# Antibody mutations against a HigA family addiction module antidote protein

Target sequence: MKTEKIPPLHPGTILYDEFLHPLKISQNQIARDLGVSPRRINEIIHGKRSVTADTALRLSLYFGNSAQFWMGLQMDFDLDTAEDNSLEKLKAEVNPSKADTPQAMSQNGETAAAC

Starting Fv, with heavy (HC) and light (LC) chains each numbered sequentially: VH: EVQLVESGGGLVQPGGSLRLSCAASGFTLSNSLTNWVRQAPGKGLEWVGEIKAKPQSSTTHYAESVKGRFTISRDDSKNSLYLQMNSLKTEDTAVYYCAREGPDNFSYRKFKRKIQPWGQGTTVTVSS VL: DIVMTQTPLSLSVTPGQPASISCKSSQSIVHEDGRTDLNWVLQKPGQSPQRLIYELSKRDSGVPDRFSGSGSGTDFTLKISRVEAEDVGVYYCMQSLEHLTFGQGTKLEIK

Folding the sequences together gives this model.
């Protein structure tokens, strides 16, 4: 039972709170510098648009951090959101794969006499 | 750990020059908006100037009281910030701090704004 | 320049009692995005300044919840619900919308 759930963190929140606001970069300025529309930046910041690989590359060139930083934030957001919305449903639908139990293989693997 | 360490303070005569350093560790200084702030003996905090992060072309701004006499620069290869002080006056006597804003090295899974570092300060005394 | 004015400049408090520090700005420090760029900074005796509160009411990591910031427009307040001995020092309000400007400081002492 999880009673203290951290809300999914959108990469736009990180972009704004850790980069744009403290560095005093306006949305219009970064949109121009990235070569994208101001609407695209605004929608990312407000959590209405995902960071795509294209956006992640542009952000990484602009700020000098890795594109993987931005894609990792998006990946975690997508997974956390899907867990919050659907995990219990998915647990009911998905049958776990069974691992092979190679009892015969264990006996054969221990017969180093073949070699 | 995030650290800022100021150095280069000392005693200098009016009209003299001095260069202060601020060495950063635990984060990339060129990704930060960094400020010099000073505190005269028995007085409050006073902003001296800023240098913006590299994406903003590292532009600088200064308080009117130091404009034309002080210059802020950053050496990215040494992860260090500098304050060149020329034509020093007795009213420039103070402890000088560097302080910064910007992204910390943190896990992208754990959003938490770290305590922003202020250095320990370096003392500049301008006296004949 | 945006002028920050603090009151009181000195405050003597019995341990366990609340404390309140007022700060006024000469003009609005509300960013165009609706956030208020007001900070509270504490300088303990013999130490460097450290930020306690940013964006009006957000506590920095590790700051006890007995510290709270509030206000609107040009009038701001830092409250300490129960003052402890470790809270001694000089408190500054600081705007960070247009460069940095500081209030004069409020020295907090224990009675």
């Amino acid at each position: 039972m999880k009673t203290e759930k951290i809300p999914p963190l959108h990469p736009g929140t990180i972009l704004y709170d850790e980069f744009l606001h403290p560095l005093k970069i306006s949305q219009n300025q970064i949109a121009r510098d990235l070569g994208v529309s101001p609407r695209r930046i605004n929608e990312i910041i407000h959590g209405k648009r995902s960071v795509t690989a294209d956006t992640a590359l542009r952000l990484s060139l602009y700020f000098g951090n890795s594109a993987q930083f931005w894609m990792g934030l998006q990946m975690d957001f997508d997974l956390d959101t899907a867990e919050d919305n659907s995990l219990e449903k998915l647990k009911a639908e998905v049958n776990p794969s069974k691992a092979d139990t190679p009892q015969a293989m264990s006996q054969n693997g221990e017969t180093a006499a073949a070699c | 750990e995030v650290q800022l360490v100021e150095s280069g303070g000392g005693l200098v005569q009016p009209g003299g020059s001095l260069r202060l350093s601020c060495a950063a560790s635990g984060f990339t200084l060129s990704n930060s908006l960094t400020n010099w702030v000073r505190q005269a003996p028995g007085k409050g905090l006073e902003w001296v100037g800023e240098i913006k992060a590299k994406p903003q072309s590292s532009t600088t701004h200064y308080a009117e009281s130091v404009k034309g006499r002080f210059t802020i620069s950053r050496d990215d290869s040494k992860n260090s910030l500098y304050l060149q002080m020329n034509s020093l006056k007795t009213e420039d006597t103070a402890v000088y701090y560097c302080a910064r804003e910007g992204p910390d090295n943190f896990s992208y899974r754990k959003f938490k704004r770290k305590i922003q570092p202020w250095g320990q300060g370096t003392t500049v005394t301008v006296s004949s | 320049d945006i002028v920050m004015t603090q009151t009181p400049l000195s405050l003597s408090v019995t341990p366990g009692q609340p404390a309140s520090i007022s700060c006024k700005s000469s003009q609005s420090i509300v960013h165009e995005d609706g956030r208020t760029d007001l900070n509270w900074v504490l300088q303990k005796p013999g130490q460097s300044p450290q930020r306690l509160i940013y964006e009006l009411s957000k506590r920095d990591s590790g700051v006890p919840d007995r510290f709270s910031g509030s206000g609107s427009g040009t009038d701001f307040t830092l409250k300490i619900s129960r003052v402890e001995a470790e809270d001694v020092g000089v408190y500054y309000c600081m705007q960070s919308l247009e460069h940095l400007t500081f209030g004069q400081g409020t020295k907090l002492e224990i009675k």

All structures here, and all effects on binding, are computed rather than measured.

## HC N31D + L33Y + R113H

Q: Would you expect these mutations to loosen the starting antibody's hold?

A: Yes, the predicted hold loosens, so the start remains the current lead. HC L33 packs against target K24, while HC N31 and R113 only graze the target. The mutant cannot be placed reliably, leaving the cause unclear.

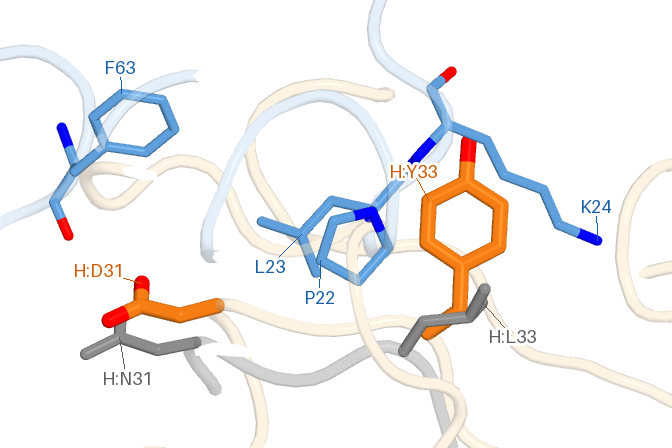
HC L33Y + N31D, with old side chains gray, new ones orange, and target P22, L23, K24 and F63 blue. Dashes in these pictures mark polar contacts in a single prediction; the description keeps to bonds found in a majority of the models.

## HC F106L + F111Y

Q: In what direction, if any, would HC F106L + F111Y move binding?

A: Predicted binding stays about level, and the current lead stands. In CDR-H3, L106 and P103 gain packing against target E18, while position 111 keeps target L9 but loses I14 and E18. These changes may cancel.

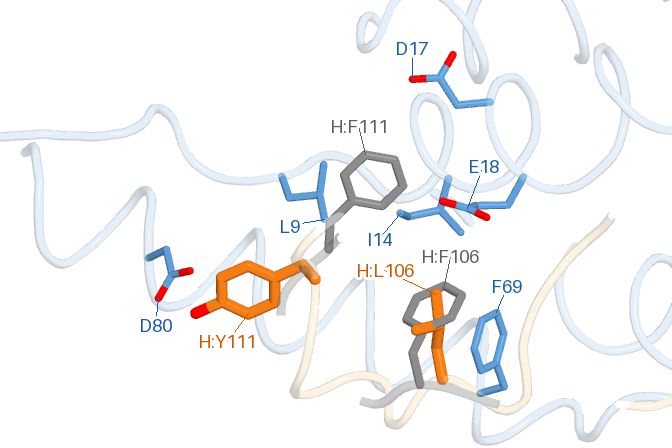
HC F106L + F111Y near target L9, I14 and E18.

## LC H31F + R35K

Q: Which better describes LC H31F + R35K: stronger than the current lead, or weaker?

A: A stronger predicted binder, and both mutations carry forward. In CDR-L1, the old histidine packs only against target H21, whereas phenylalanine also reaches Y16 and K24. LC K35 gives up target Y16 but preserves the H21 contact and D17 salt bridge. Nearby, LC E32 gains target S26 and Q27. Broader aromatic packing may help, though neither mutation is tested alone.

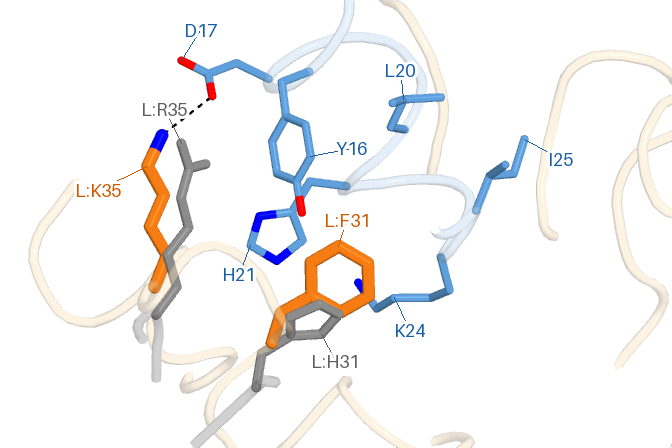
LC H31F + R35K near target Y16, D17, H21 and K24.

## LC F31D + E55T

Q: Should I expect LC F31D + E55T to boost binding?

A: No, expect a steep decline. Both original residues pack against target H21, and the mutant has no dependable pose. A small, charged aspartate probably replaces the aromatic ring poorly, although LC E55T may contribute.

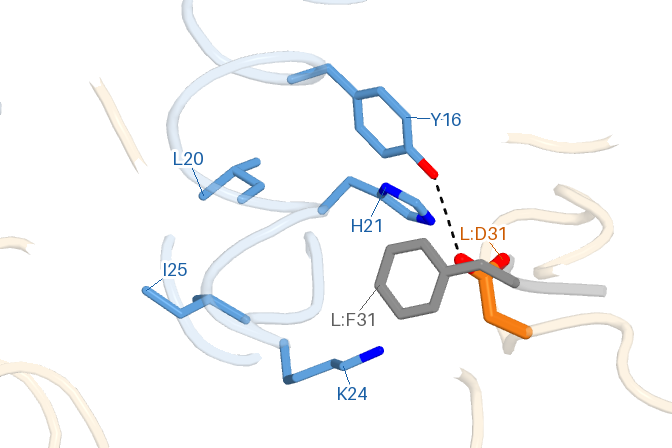
LC F31D near target Y16, H21 and K24.

## HC S32R + R109P

Q: Would you expect HC S32R + R109P to loosen the hold?

A: Yes, the modelled hold loosens greatly. HC S32 only brushes target L23, and HC R109 skims target M75 and D76, so contacts explain little. Added bulk or a rigid proline might distort the loops, but the mutant's placement is uncertain.

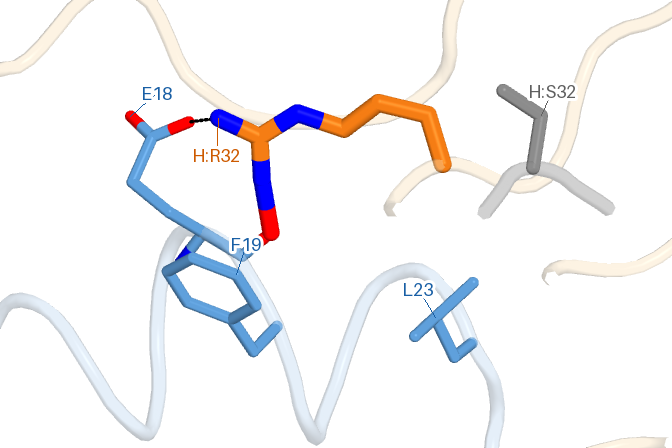
HC S32R near target E18, F19 and L23.

## HC D104K + LC F31Y

Q: Which way, if any, would HC D104K + LC F31Y move binding?

A: Sharply downward in the prediction, with no reliable pose. HC D104 makes a backbone hydrogen bond to target E18 despite their like charges, so lysine looks attractive on charge alone. Its length, or the extra hydroxyl at the packed LC 31 position, may fit badly.

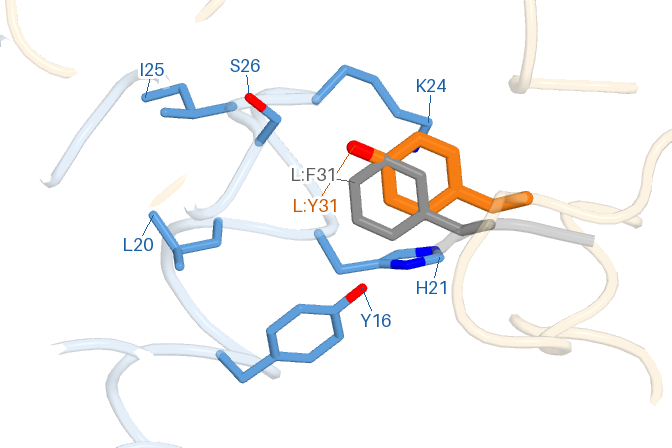
LC F31Y near target Y16, H21 and K24.

## LC D37S

Q: Is LC D37S a stronger binder than the current lead, or a weaker one?

A: A much weaker one, as computed. LC D37 packs against and hydrogen-bonds to target H21, and forms a salt bridge with K24. The mutant's pose is unresolved, but this single mutation suggests that the carboxylate matters.

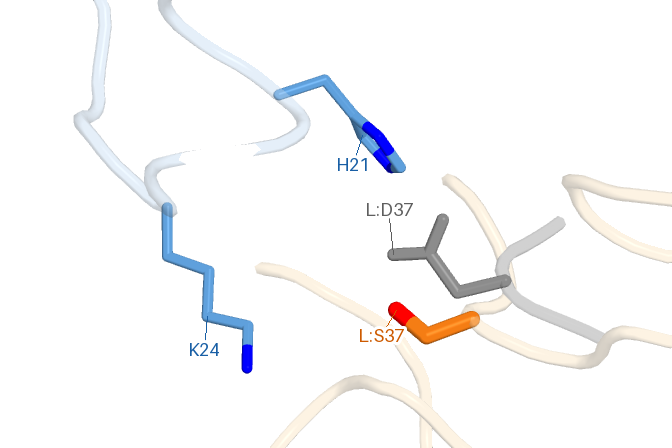
LC D37S near target H21 and K24.

## LC E32D + S96M

Q: Should I expect a boost from LC E32D + S96M?

A: No, expect a decline. LC E32 hydrogen-bonds to target Y16 and Q27 and rests against S26, while LC S96 hardly reaches target K24. Aspartate may be too short or methionine too bulky; no trustworthy pose settles which.

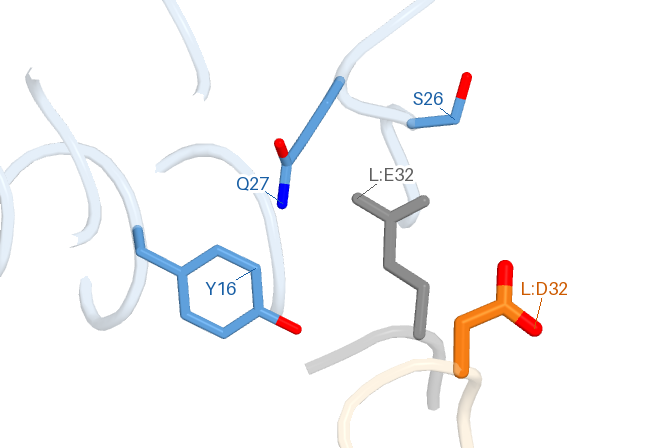
LC E32D near target Y16, S26 and Q27.

## HC D104S + HC S107D + LC G34D

Q: Would you expect these mutations to loosen the hold?

A: No, the predicted hold tightens greatly, and this mutant becomes the current lead. Where glycine makes no lasting contact, LC D34 packs against and hydrogen-bonds to target Y16, taking over from LC D33. HC S104 removes a negative charge beside target E18, which gains a salt bridge with HC R113. Neither new HC residue touches the target steadily. Both the Y16 bond and reduced repulsion plausibly help.

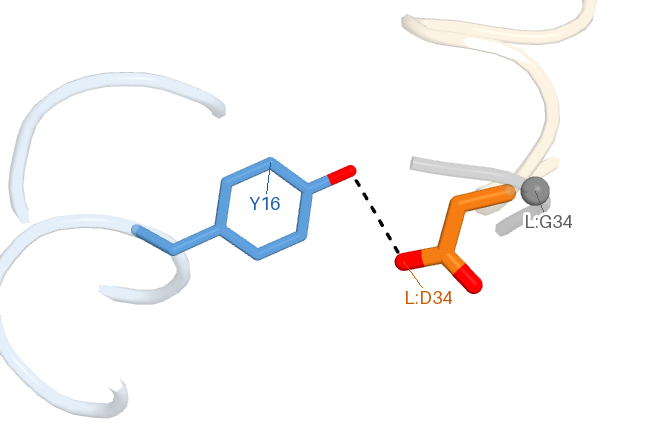
LC G34D near target Y16.

## HC D107S + LC D34G + LC H99F

Q: In what direction, if any, would these mutations move binding?

A: Far downward, by prediction, and the pose becomes uncertain. Of the replaced residues, only LC D34 has a steady partner, target Y16, which makes its loss the likeliest cause.

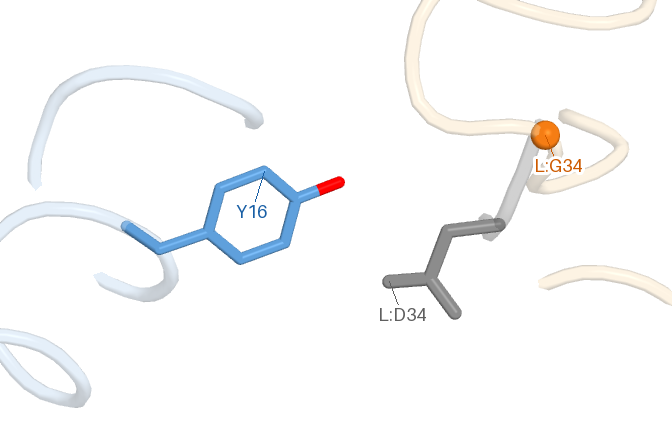
LC D34G near target Y16.

## HC Y108R

Q: Which better describes HC Y108R: a stronger binder or a weaker one?

A: A stronger one in the model, so it becomes the current lead. By this stage HC Y108 has no stable contact. Arginine lies against the target helix at G72 and L73 and forms a salt bridge with D76. Its reach and charge apparently outweigh the lost bridge between HC R113 and target E18.

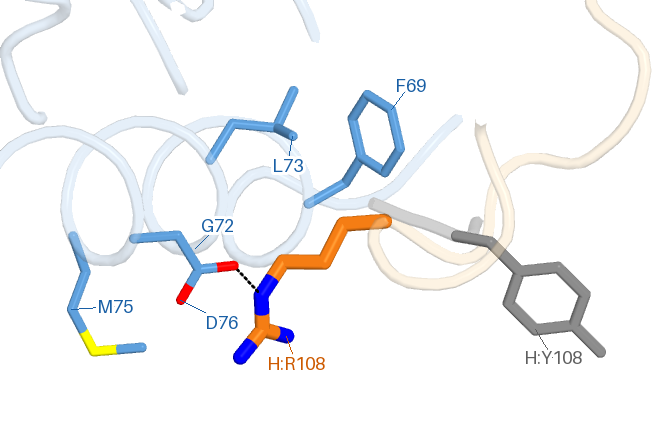
HC Y108R near target G72, L73 and D76.

## HC E101V

Q: Should I expect HC E101V to boost binding?

A: No, a decline is predicted. HC E101 packs against target P22, which valine scarcely reaches. Length seems more useful here than hydrophobicity.

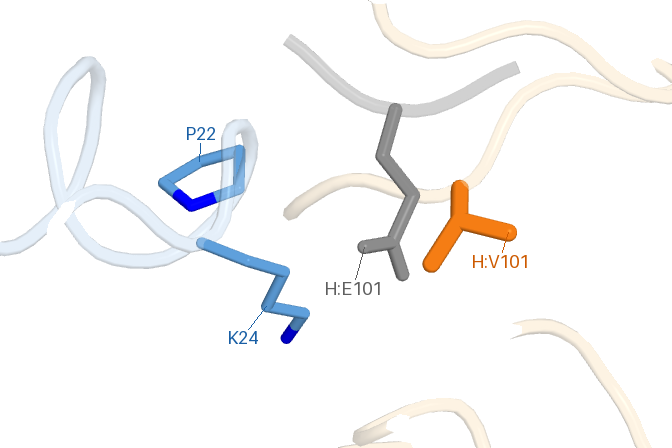
HC E101V near target P22 and K24.

## HC N31W + HC F106Q + LC F31L

Q: Would you expect these mutations to loosen the hold?

A: Yes, the computed hold is far looser. HC F106 covers target F19 and N65, and LC F31 spans target Y16, L20, H21, K24 and I25. Removing both rings probably costs packing, though tryptophan at the peripheral HC 31 could also interfere. The mutant has no clear pose.

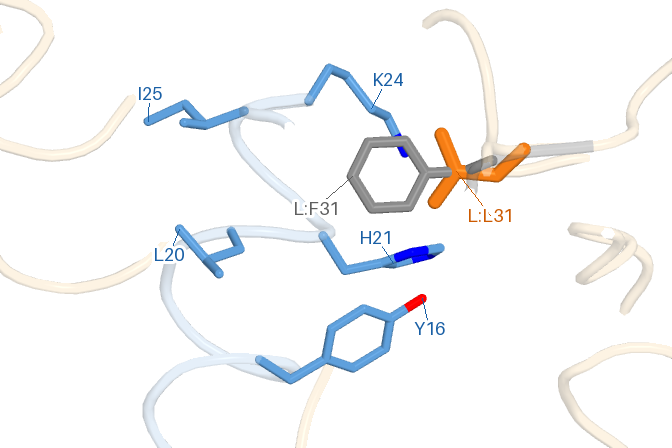
LC F31L near target Y16, L20, H21, K24 and I25.

## LC D37S + L97D

Q: Which way, if any, would LC D37S + L97D move binding?

A: Steeply downward, as modelled. LC S37 still hydrogen-bonds to target H21 but loses the packing there and the K24 salt bridge. LC D97, like the leucine it replaces, only grazes target K24, so its charge appears to be no substitute.

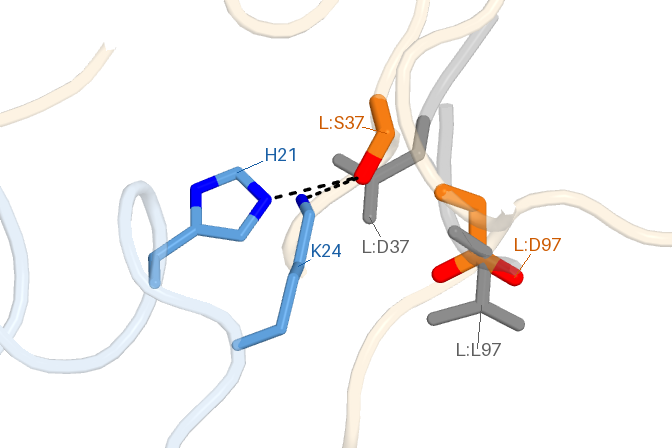
LC D37S + L97D near target H21 and K24.

## HC S32T + LC D34N + LC K35N

Q: Is this mutant stronger than the current lead, or weaker?

A: Weaker, by prediction. Both LC positions lose target Y16, and LC N35 keeps target H21 but loses the D17 salt bridge. HC 32 remains marginal. New bonds elsewhere do not compensate, suggesting that neutral amides serve less well than the charged pair.

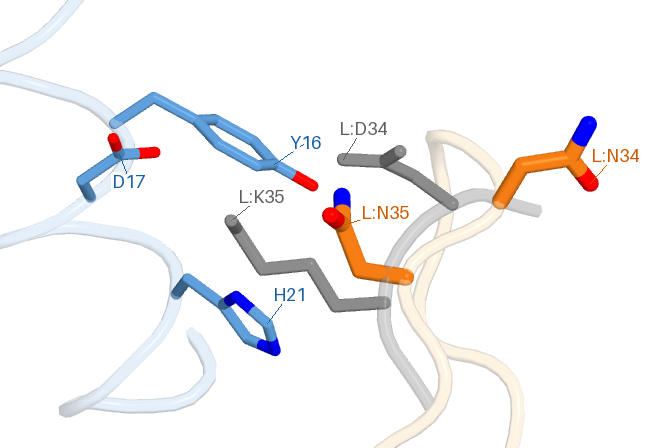
LC D34N + K35N near target Y16, D17 and H21.

## HC Q56D + G102I + F111M

Q: Should I expect these mutations to boost binding?

A: No, expect a large decline. HC Q56 hydrogen-bonds to the target L23 backbone and packs against I25, while HC F111 rests on target I14. Those contacts may suffer, or isoleucine may crowd CDR-H3 where glycine fits. Without a credible pose, the cause stays open.

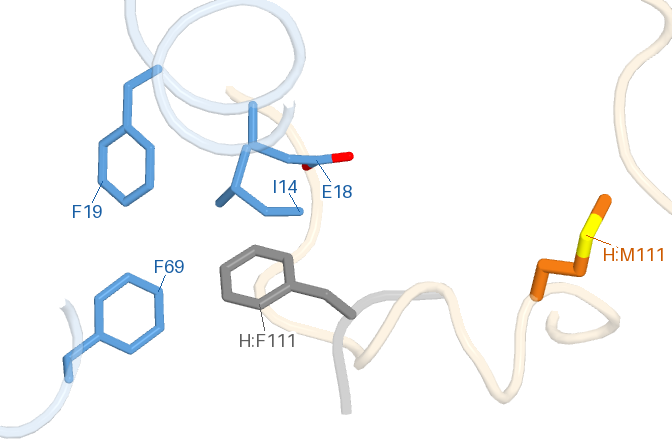
HC F111M near target I14, E18, F19 and F69.

## HC K114R + LC D34G

Q: Would you expect HC K114R + LC D34G to loosen the hold?

A: Yes, the predicted hold loosens greatly. HC R114 keeps the bond to the target D17 backbone and adds contacts with E18, including a salt bridge. However, LC 34 loses target Y16, and neighbouring LC F31, E32 and K35 each shed a contact. The CDR-L1 losses seem to outweigh the gain.

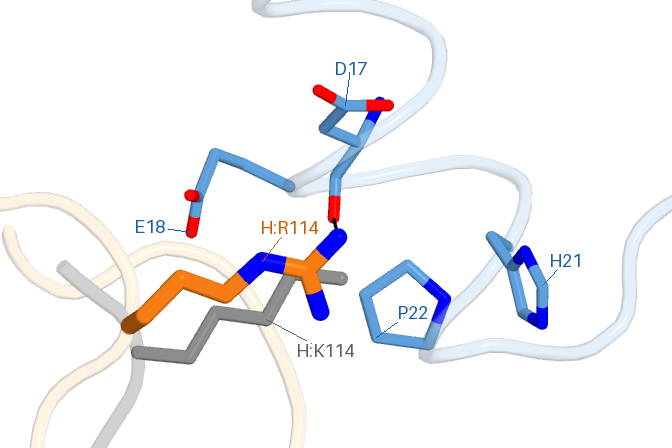
HC K114R near target D17 and E18.

## What this target wants

The best design carries HC D104S + S107D + Y108R and LC H31F + G34D + R35K. It has a confidently modelled interface and is predicted to bind far better than the start.

Final sequence: VH: EVQLVESGGGLVQPGGSLRLSCAASGFTLSNSLTNWVRQAPGKGLEWVGEIKAKPQSSTTHYAESVKGRFTISRDDSKNSLYLQMNSLKTEDTAVYYCAREGPSNFDRRKFKRKIQPWGQGTTVTVSS VL: DIVMTQTPLSLSVTPGQPASISCKSSQSIVFEDDKTDLNWVLQKPGQSPQRLIYELSKRDSGVPDRFSGSGSGTDFTLKISRVEAEDVGVYYCMQSLEHLTFGQGTKLEIK

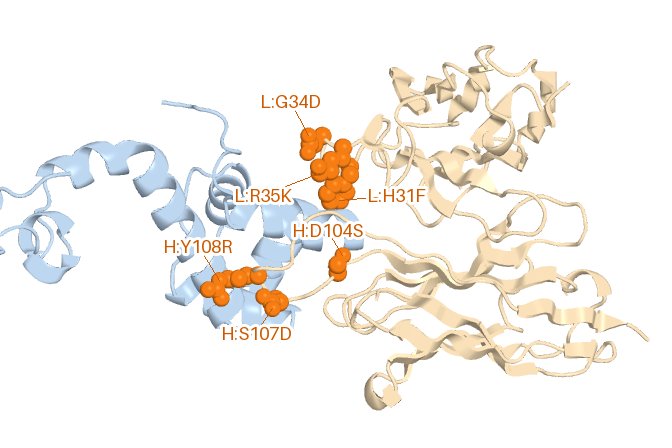
The final complex, with the target pale blue, the binder pale orange and the mutated side chains as orange spheres.

The predictions favor a CDR-L1 fitted closely to the target from Y16 to Q27. That means phenylalanine at LC 31 for broad packing, glutamate at LC 32 for target Q27, aspartate at LC 34 for target Y16, a positive charge at LC 35 for target D17, and aspartate at LC 37 for target H21 and K24.

On the HC, they favor arginine at 108 facing target D76 and the reach of glutamate at 101 toward target P22. HC Q56, F106 and F111 supply further contacts, although the paired HC F106L + F111Y is tolerated. The evidence is cleanest for LC 37, HC 101 and HC 108, each mutated alone.

The predictions argue against shortening side chains that reach the target, neutralizing the CDR-L1 charges, or trading the LC D34 bond to target Y16 for contacts elsewhere. Every mutant that replaces LC F31 or D34 is predicted to bind less well, though each also carries other mutations.